The target is the CarD-like/TRCF RNAP-interacting domain-containing protein from Eubacteriales.

Target sequence: MFEKGEFIVYGNAGVCEVRDITTLDMKGAAKNKLYYILSPRHHRDSKIFTPVEGNKTVMRAVLTKEEADILIDNIRDIEELWVGNDKLREEKYKETMRSCECRDWIRIIKTLYLRKQERIAQGKKTTAMDEKYLRMAEDNLYSELSVALGVPKEQMEEHIANRMVQKGDKAKF

Starting nanobody, numbered sequentially along its chain: QLQLVESGGGLVQAGGSMRLSCAASRNLLLYSMGWHRQAPGKQRELVAKIIGTGTIYADSVKGRFTISRDNTKNTVYLQMNSLKVEDTAVYYCAATHLFVGGFYWGQGTQVTVSS

Modelled complex:
């Protein structure tokens, strides 16, 4: 059970703060059932009401600093997503996003960066679907890393680049 | 997504200075950025590379050339001082994504150093 003030990942809403844990006296809420009141980090004025128990949506704690550092150190080794049937591409992206794991967000990001490179080399534009999922995965990943590392989200890419170089991996680049 | 446009090349006398610019169509924070050059009859060679805050230089240009970038302008620079005739080449901006690799190249800009 999460505590008030804790940061969690909640399904497709990404990083949220637990603002309160209470029963609700409103339409649609079960009487005497506890609900989390969540505030998405990307839009703090929004509220999400979700049951504490019986919830089918992924809820997990944000990575620790140590876990985030290890993740960054391994980004180059995380394999891109394999899509065998192009007709099922979006469904594969959706399935991967549902895990709400940072590693899977990185897989989507890397897949979409490589696909964009390939399409540009062929004189093609990126698709709206690809841009949608790339932005969703980047937003989720960088929001979580921002909380885990205490680094402002807008500085996260620079932080990652400096860490990757600092670990002595210059020859890989 | 990423397009690279070089500018700043031209004719300069030996001992002179010149600054090359490489404007990018997107921010460069997750890219290794570099300048390469190709002299007539020679293979393209790395001149300078910048990754995060770290830099690497070819021995032939150390102390004379400085690579830098301005992330607010999405631009990488090559400041070339104490130019020599042997620095005459087409200079290419290059980028490699830190996560996935691959190379993006600009079209090049001519630098000619006269004696």
């Amino acid at each position: 059970m999460f505590e008030k003030g804790e940061f969690i990942v909640y399904g497709n809403a990404g990083v949220c703060e637990v603002r309160d844990i209470t029963t609700l006296d409103m339409k649609g809420a079960a009487k005497n059932k506890l609900y989390y009141i969540l505030s998405p980090r990307h839009h703090r004025d929004s509220k999400i009401f979700t049951p504490v128990e019986g919830n089918k949506t992924v809820m997990r704690a944000v990575l620790t600093k140590e876990e985030a550092d290890i993740l960054i150190d391994n980004i180059r080794d995380i394999e891109e997503l394999w899509v065998g049937n192009d007709k099922l591409r979006e469904e594969k992206y959706k399935e991967t996003m549902r895990s709400c794991e940072c590693r899977d967000w990185i897989r989507i990001i890397k897949t979409l960066y490589l696909r964009k490179q390939e399409r540009i080399a062929q004189g093609k534009k990126t698709t709206a679907m690809d841009e949608k999922y790339l932005r969703m995965a980047e937003d989720n990943l960088y929001s979580e890393l921002s909380v885990a590392l205490g680094v402002p989200k807008e500085q996260m890419e620079e932080h990652i680049a400096n860490r990757m170089v600092q670990k002595g991996d210059k020859a890989k680049f | 997504q990423l397009q690279l446009v070089e500018s700043g090349g031209g004719l300069v006398q030996a001992g002179g200075s010149m600054r090359l610019s490489c404007a990018a169509s997107r921010n460069l924070l997750l890219y290794s950025m570099g300048w390469h050059r190709q002299a007539p009859g020679k293979q393209r060679e790395l001149v300078a590379k910048i990754i995060g805050t770290g830099t690497i230089y070819a021995d032939s240009v150390k102390g004379r050339f400085t690579i830098s970038r301005d992330n607010t302008k999405n631009t990488v620079y090559l400041q070339m001082n104490s130019l020599k005739v042997e620095d005459t080449a087409v200079y290419y901006c290059a980028a490699t994504h830190l996560f996935v690799g691959g190379f993006y190249w600009g079209q090049g800009t001519q630098v000619t150093v006269s004696s």

Every structure and binding outcome described here is a computed prediction, and none comes from an experiment.

What does the mutation G102I do in the binder's CDR3, where the glycine has no lasting contact with the target? The variant scores above the start and becomes the working design. The isoleucine rests against target L114 and Q117, probably helping by covering helix surface that glycine, with no side chain, leaves bare.

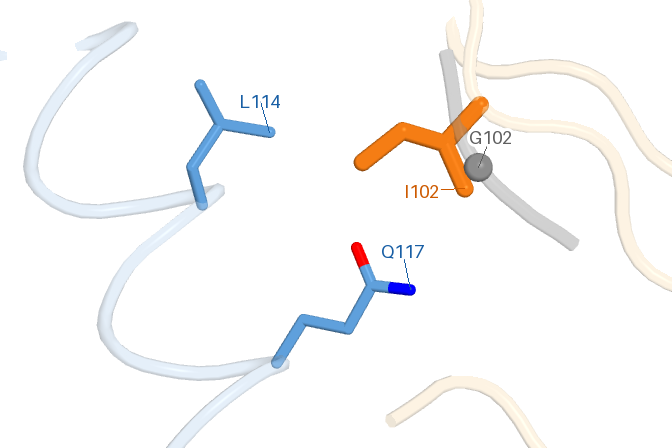
G102I beside target L114 and Q117, with the old residue in gray, the new one in orange and the target's residues in blue. These views use one predicted model apiece and draw its polar contacts as dashes; the text counts only contacts that most of the models share.

What happens if I102R replaces that isoleucine, while R26G removes a CDR1 arginine lying near the like charge of target K116? The pair scores below the working design and is dropped. G26 makes no stable contact, and R102 only grazes target L114 and Q117. Lost packing may outweigh any relief from repulsion, though neither mutation is tested alone.

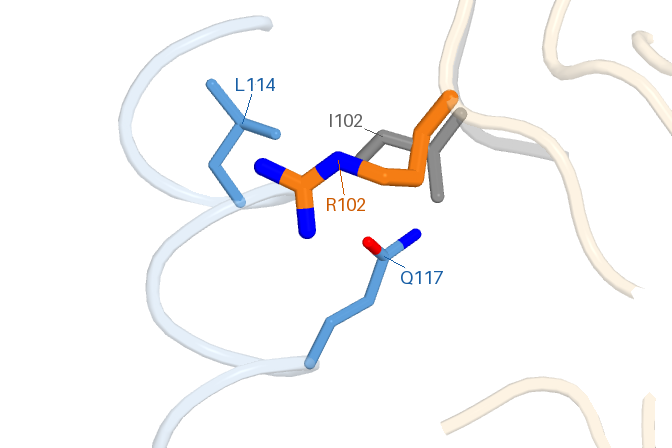
I102R with target L114 and Q117.

How does CDR3 respond to L98I, V100L and I102G together? Binder L98 lies against target A161, M164 and F173, with a backbone hydrogen bond to R76; V100 meets target K110 and L114, and I102 covers L114 and Q117. This round scores far below the working design, and the binder cannot be placed reliably. Besides losing the isoleucine's packing, the loop may fit poorly with reshaped side chains, even hydrophobic ones.

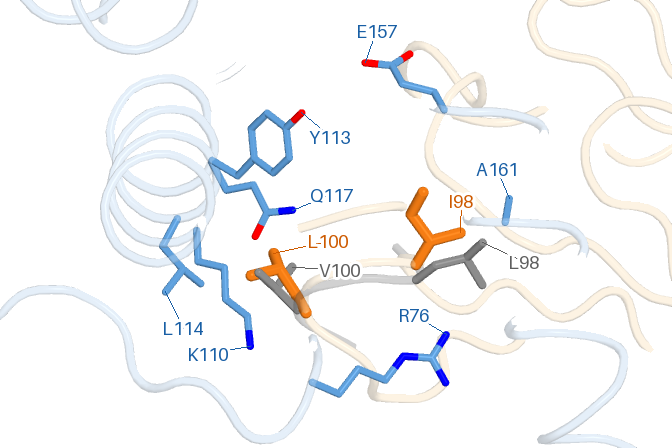
L98I and V100L among target residues including R76, K110, L114 and A161.

What about L98V and I102L, which shorten the side chain facing target A161 and M164 and rearrange the one facing L114 and Q117? The result is far below the working design, with no dependable pose. Valine, like isoleucine, branches next to the backbone, so position 98 may need leucine's shape, but other mutations accompany both substitutions.

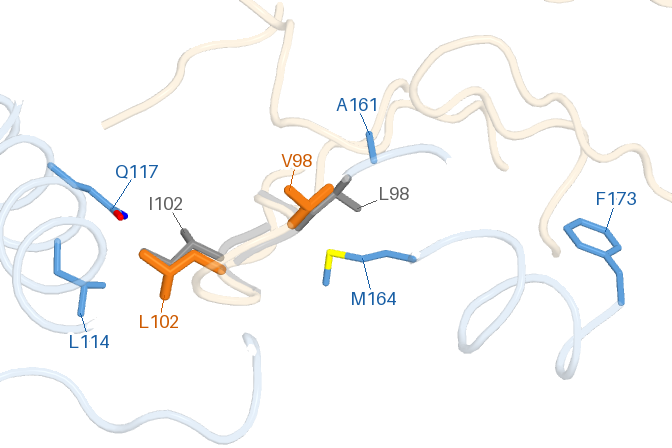
L98V and I102L with target L114, Q117, A161, M164 and F173.

In CDR2, binder T53 touches target E158 and hydrogen-bonds to N162 through both backbone and side chain. What follows from T53S, paired with I102G at the contact with target L114 and Q117? The variant scores below the working design. Serine keeps only the backbone bond, G102 loses its packing, and binder K49 and L98 each lose a contact with target F173. Undoing G102I could account for the drop, leaving serine's own cost uncertain.

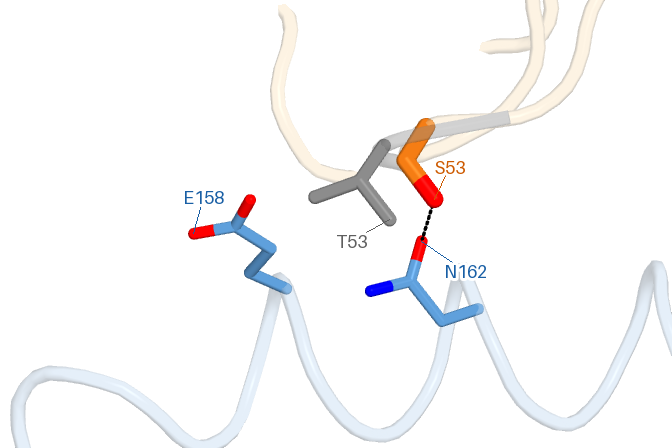
T53S next to target E158 and N162.

Binder G52 just brushes target E158, A161 and N162. What does G52R do there? On its own, it scores far below the working design and leaves no trustworthy pose. The glycine probably lets CDR2 approach the target helix closely, with too little room for an arginine.

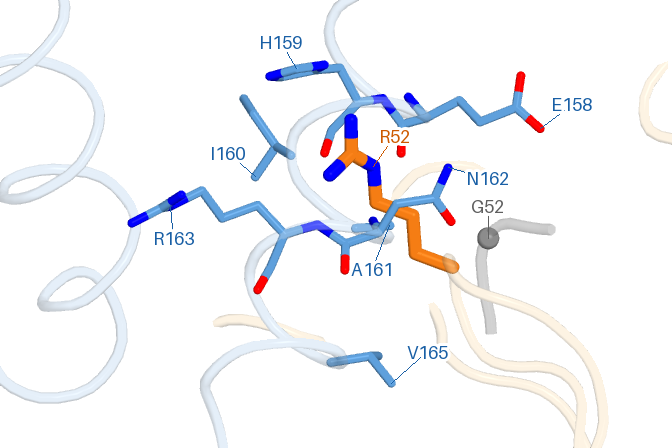
G52R, with the variant laid onto the earlier design's pose, near target E158, A161, N162 and V165.

What comes of trimming three side chains through T53G, I56V and V100G? T53 engages target E158 and N162, I56 leans on target K170, and V100 sits against target K110 and L114. The combination scores far below the working design, and its placement is uncertain. Removing valine's hydrophobic contact is a plausible cause, but the CDR2 mutations may contribute too.

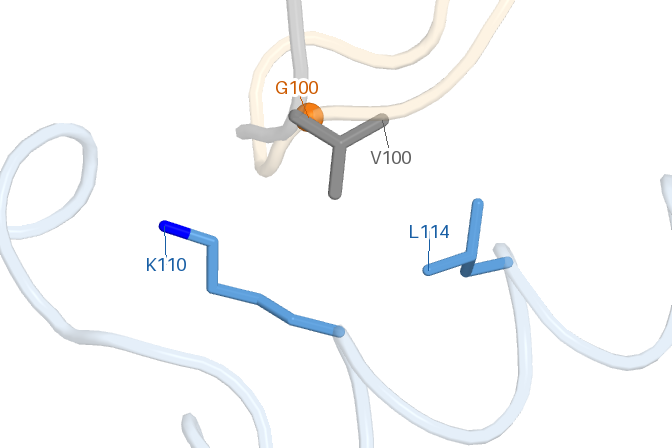
V100G beside target K110 and L114.

Another CDR2 glycine, G54, makes only a glancing contact with target N162. How does G54I fare? It scores above the working design and is carried forward. The isoleucine reaches target V165 and Q166, likely burying more of that helix. Two nearby glycines can thus differ sharply in the room they offer a side chain.

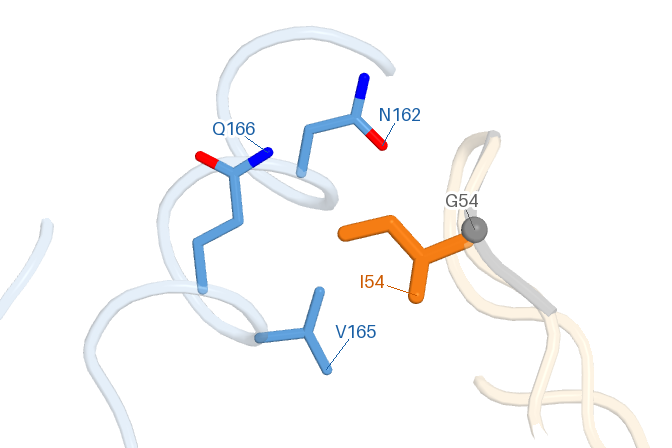
G54I with target N162, V165 and Q166.

What is the effect of I51V, I56D and Y104L? In CDR2, I51 touches target V165 and I56 touches target K170, while Y104 in CDR3 now hardly reaches target Q117. Together they score above the working design, so all three stay. V51 meets target A161 as well as V165, D56 lies against target F173, and L104 still only skims Q117. Target F173 gains binder L46 as a partner while losing contacts with binder S32, K49 and L98. A better fit around the target's tail may explain the gain, which cannot be assigned to one mutation.

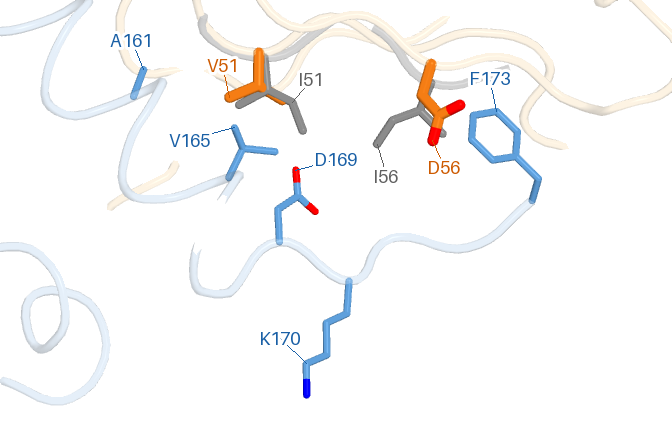
I51V and I56D among target A161, V165, D169, K170 and F173.

Suppose G52K replaces the glycine that skirts target E158, A161 and N162, and D56L replaces the aspartate on target F173. Where does that leave the design? It scores below the working design and is set aside. K52 forms a salt bridge with target E157 and L56 finds target V165, but the binder shifts, separating its Q1 from target I120 and its L29 from target E157. A long side chain at 52 again seems incompatible with the existing fit, even when it finds an opposite charge.

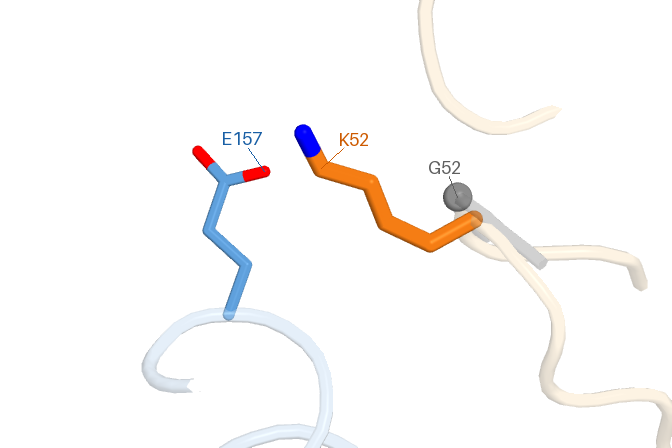
G52K and target E157, with the old binder laid onto the new pose.

Binder K49 now forms a salt bridge with target D169, hydrogen-bonds to the backbone of A171 and touches F173. What happens with K49L, joined by V51T at the contact with target A161 and V165? This pair scores above the working design and takes its place. L49 retains only the F173 contact, while T51, similar in shape to valine, keeps both neighbors. Perhaps leucine suits the aromatic ring better, and lysine's polar bonds did little to repay the cost of shedding water. The contacts alone do not explain the gain.

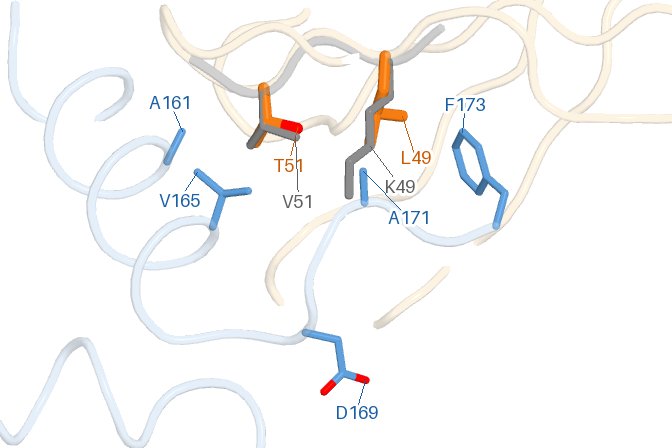
V51T and K49L with target A161, V165, D169, A171 and F173.

In CDR3, F99 sits among target I75, I109, I160 and M164. What does F99Q do? This single mutation scores far below the working design, with no reliable model of the complex. Those target residues form a hydrophobic pocket, where a polar amide probably replaces neither the bulk nor the oily surface of the ring.

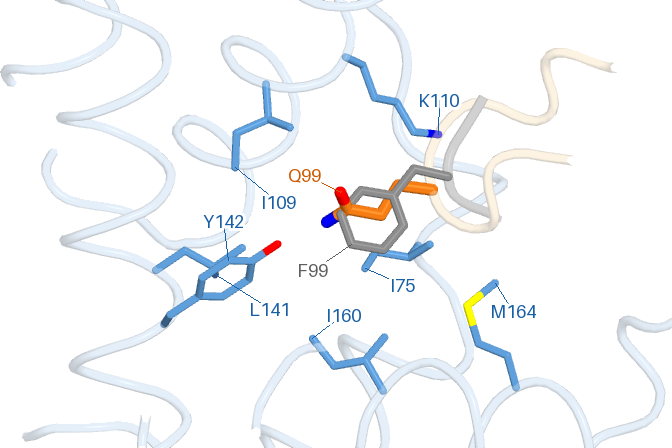
F99Q amid target residues including I75, I109, I160 and M164.

How do T51V and I102G fare, returning earlier residues to the sites facing target A161 and V165 and target L114 and Q117? They score below the working design. V51 holds only V165, G102 has no steady partner, and binder I54 loses target Q166. Binder G101 gains a backbone hydrogen bond to target Q117 and F99 gains contact with target K110, apparently too little to make up for the lost packing.

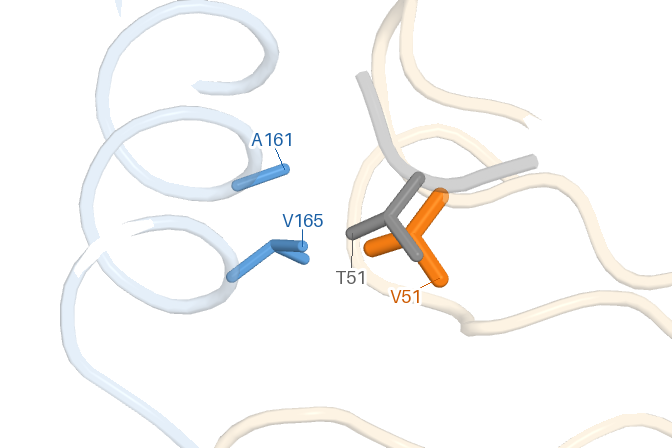
T51V beside target A161 and V165.

And if the same T51V and I102G come with H97L, which replaces a CDR3 histidine resting on target Y113? Now the variant scores far below the working design. The pose moves, L97 only grazes target R76, L114 and Q117, and binder Q1 and L29 lose target I120 and E157. The steeper fall than in the previous round suggests that histidine's contact with the tyrosine helps position the loop.

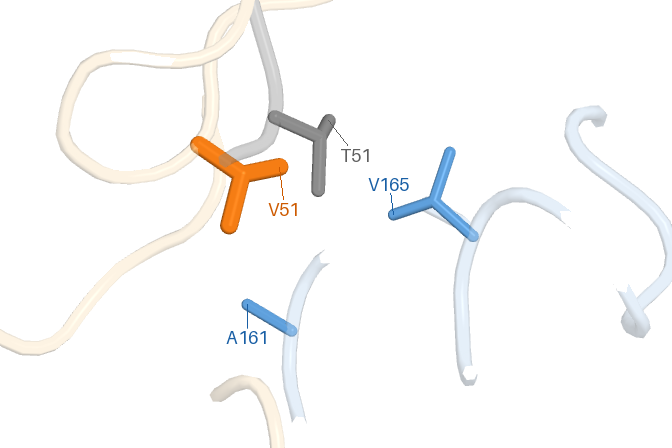
T51V in this variant, with target A161 and V165.

Neither S32 nor G34 in CDR1 has a steady target contact, whereas V100 touches target K110, Y113 and L114. What results from S32Y, G34L and V100D? The round scores far below the working design and yields no convincing pose. Aspartate may be costly to bury on this largely hydrophobic patch despite the nearby lysine, and the larger CDR1 residues could also disturb the binder's own structure.

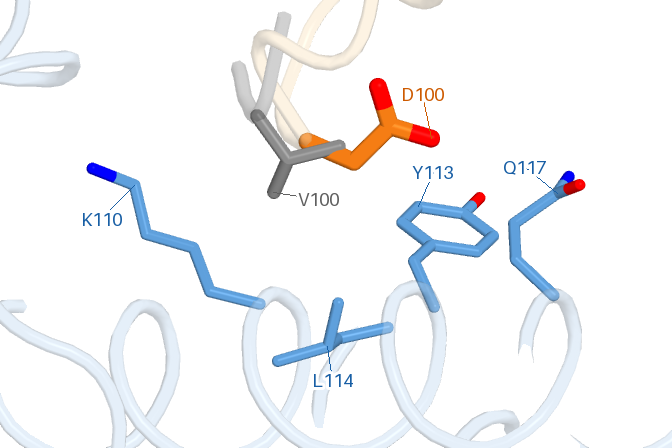
V100D with target K110, Y113, L114 and Q117.

What of N27D, L30W and D56S? In CDR1, N27 brushes target E157 and L30 rests against it, while D56 now lightly touches target A171. The trio scores far below the working design. W30 spreads across target Y113, Y142, E157 and I160, S56 meets target F173, and D27 has no stable contact. These contacts do not explain the loss, though tryptophan might crowd the site or D27 might repel target E157.

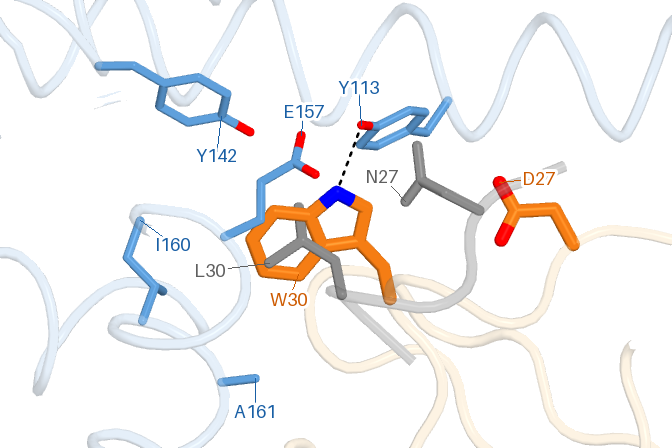
L30W and N27D near target Y113, Y142, E157, I160 and A161.

The best design overall is the working design from round 11. It carries K49L, I51T, G54I, I56D, G102I and Y104L, scores far above the start, and has a confidently predicted interface.

Its sequence: QLQLVESGGGLVQAGGSMRLSCAASRNLLLYSMGWHRQAPGKQRELVALITGTITDYADSVKGRFTISRDNTKNTVYLQMNSLKVEDTAVYYCAATHLFVGIFLWGQGTQVTVSS

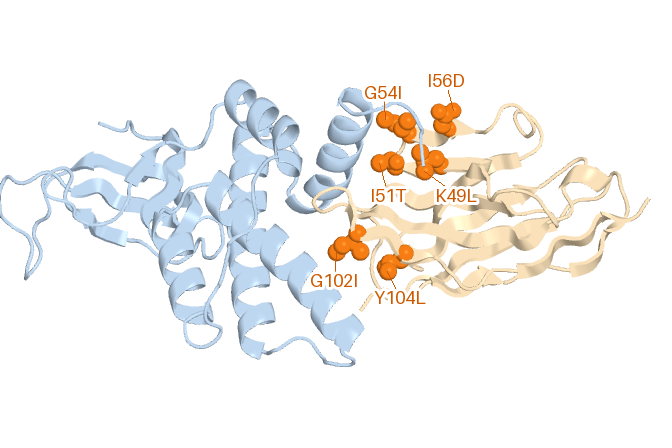
The whole final complex, with the target in pale blue, the binder in pale orange and the side chains that differ from the start as orange spheres.

Against this target, the predictions favor a largely hydrophobic CDR3. They favor phenylalanine at 99 in the pocket of target I75, I109, I160 and M164, isoleucine at 102 over target L114 and Q117, and histidine at 97 against target Y113. Leucine at 98, on target A161 and M164, and valine at 100, on target K110, Y113 and L114, also appear worth keeping, though that evidence comes from combined mutations.

In CDR2, they favor glycine at 52 and isoleucine at 54, which reaches target V165 and Q166. With less direct support, they also favor a compact residue at 51, threonine at 53 bonding to target N162, and leucine at 49 beside target F173. The changes to avoid for predicted binding are long side chains at binder position 52, polar or charged replacements for CDR3's hydrophobic residues, and trimming those residues to glycine.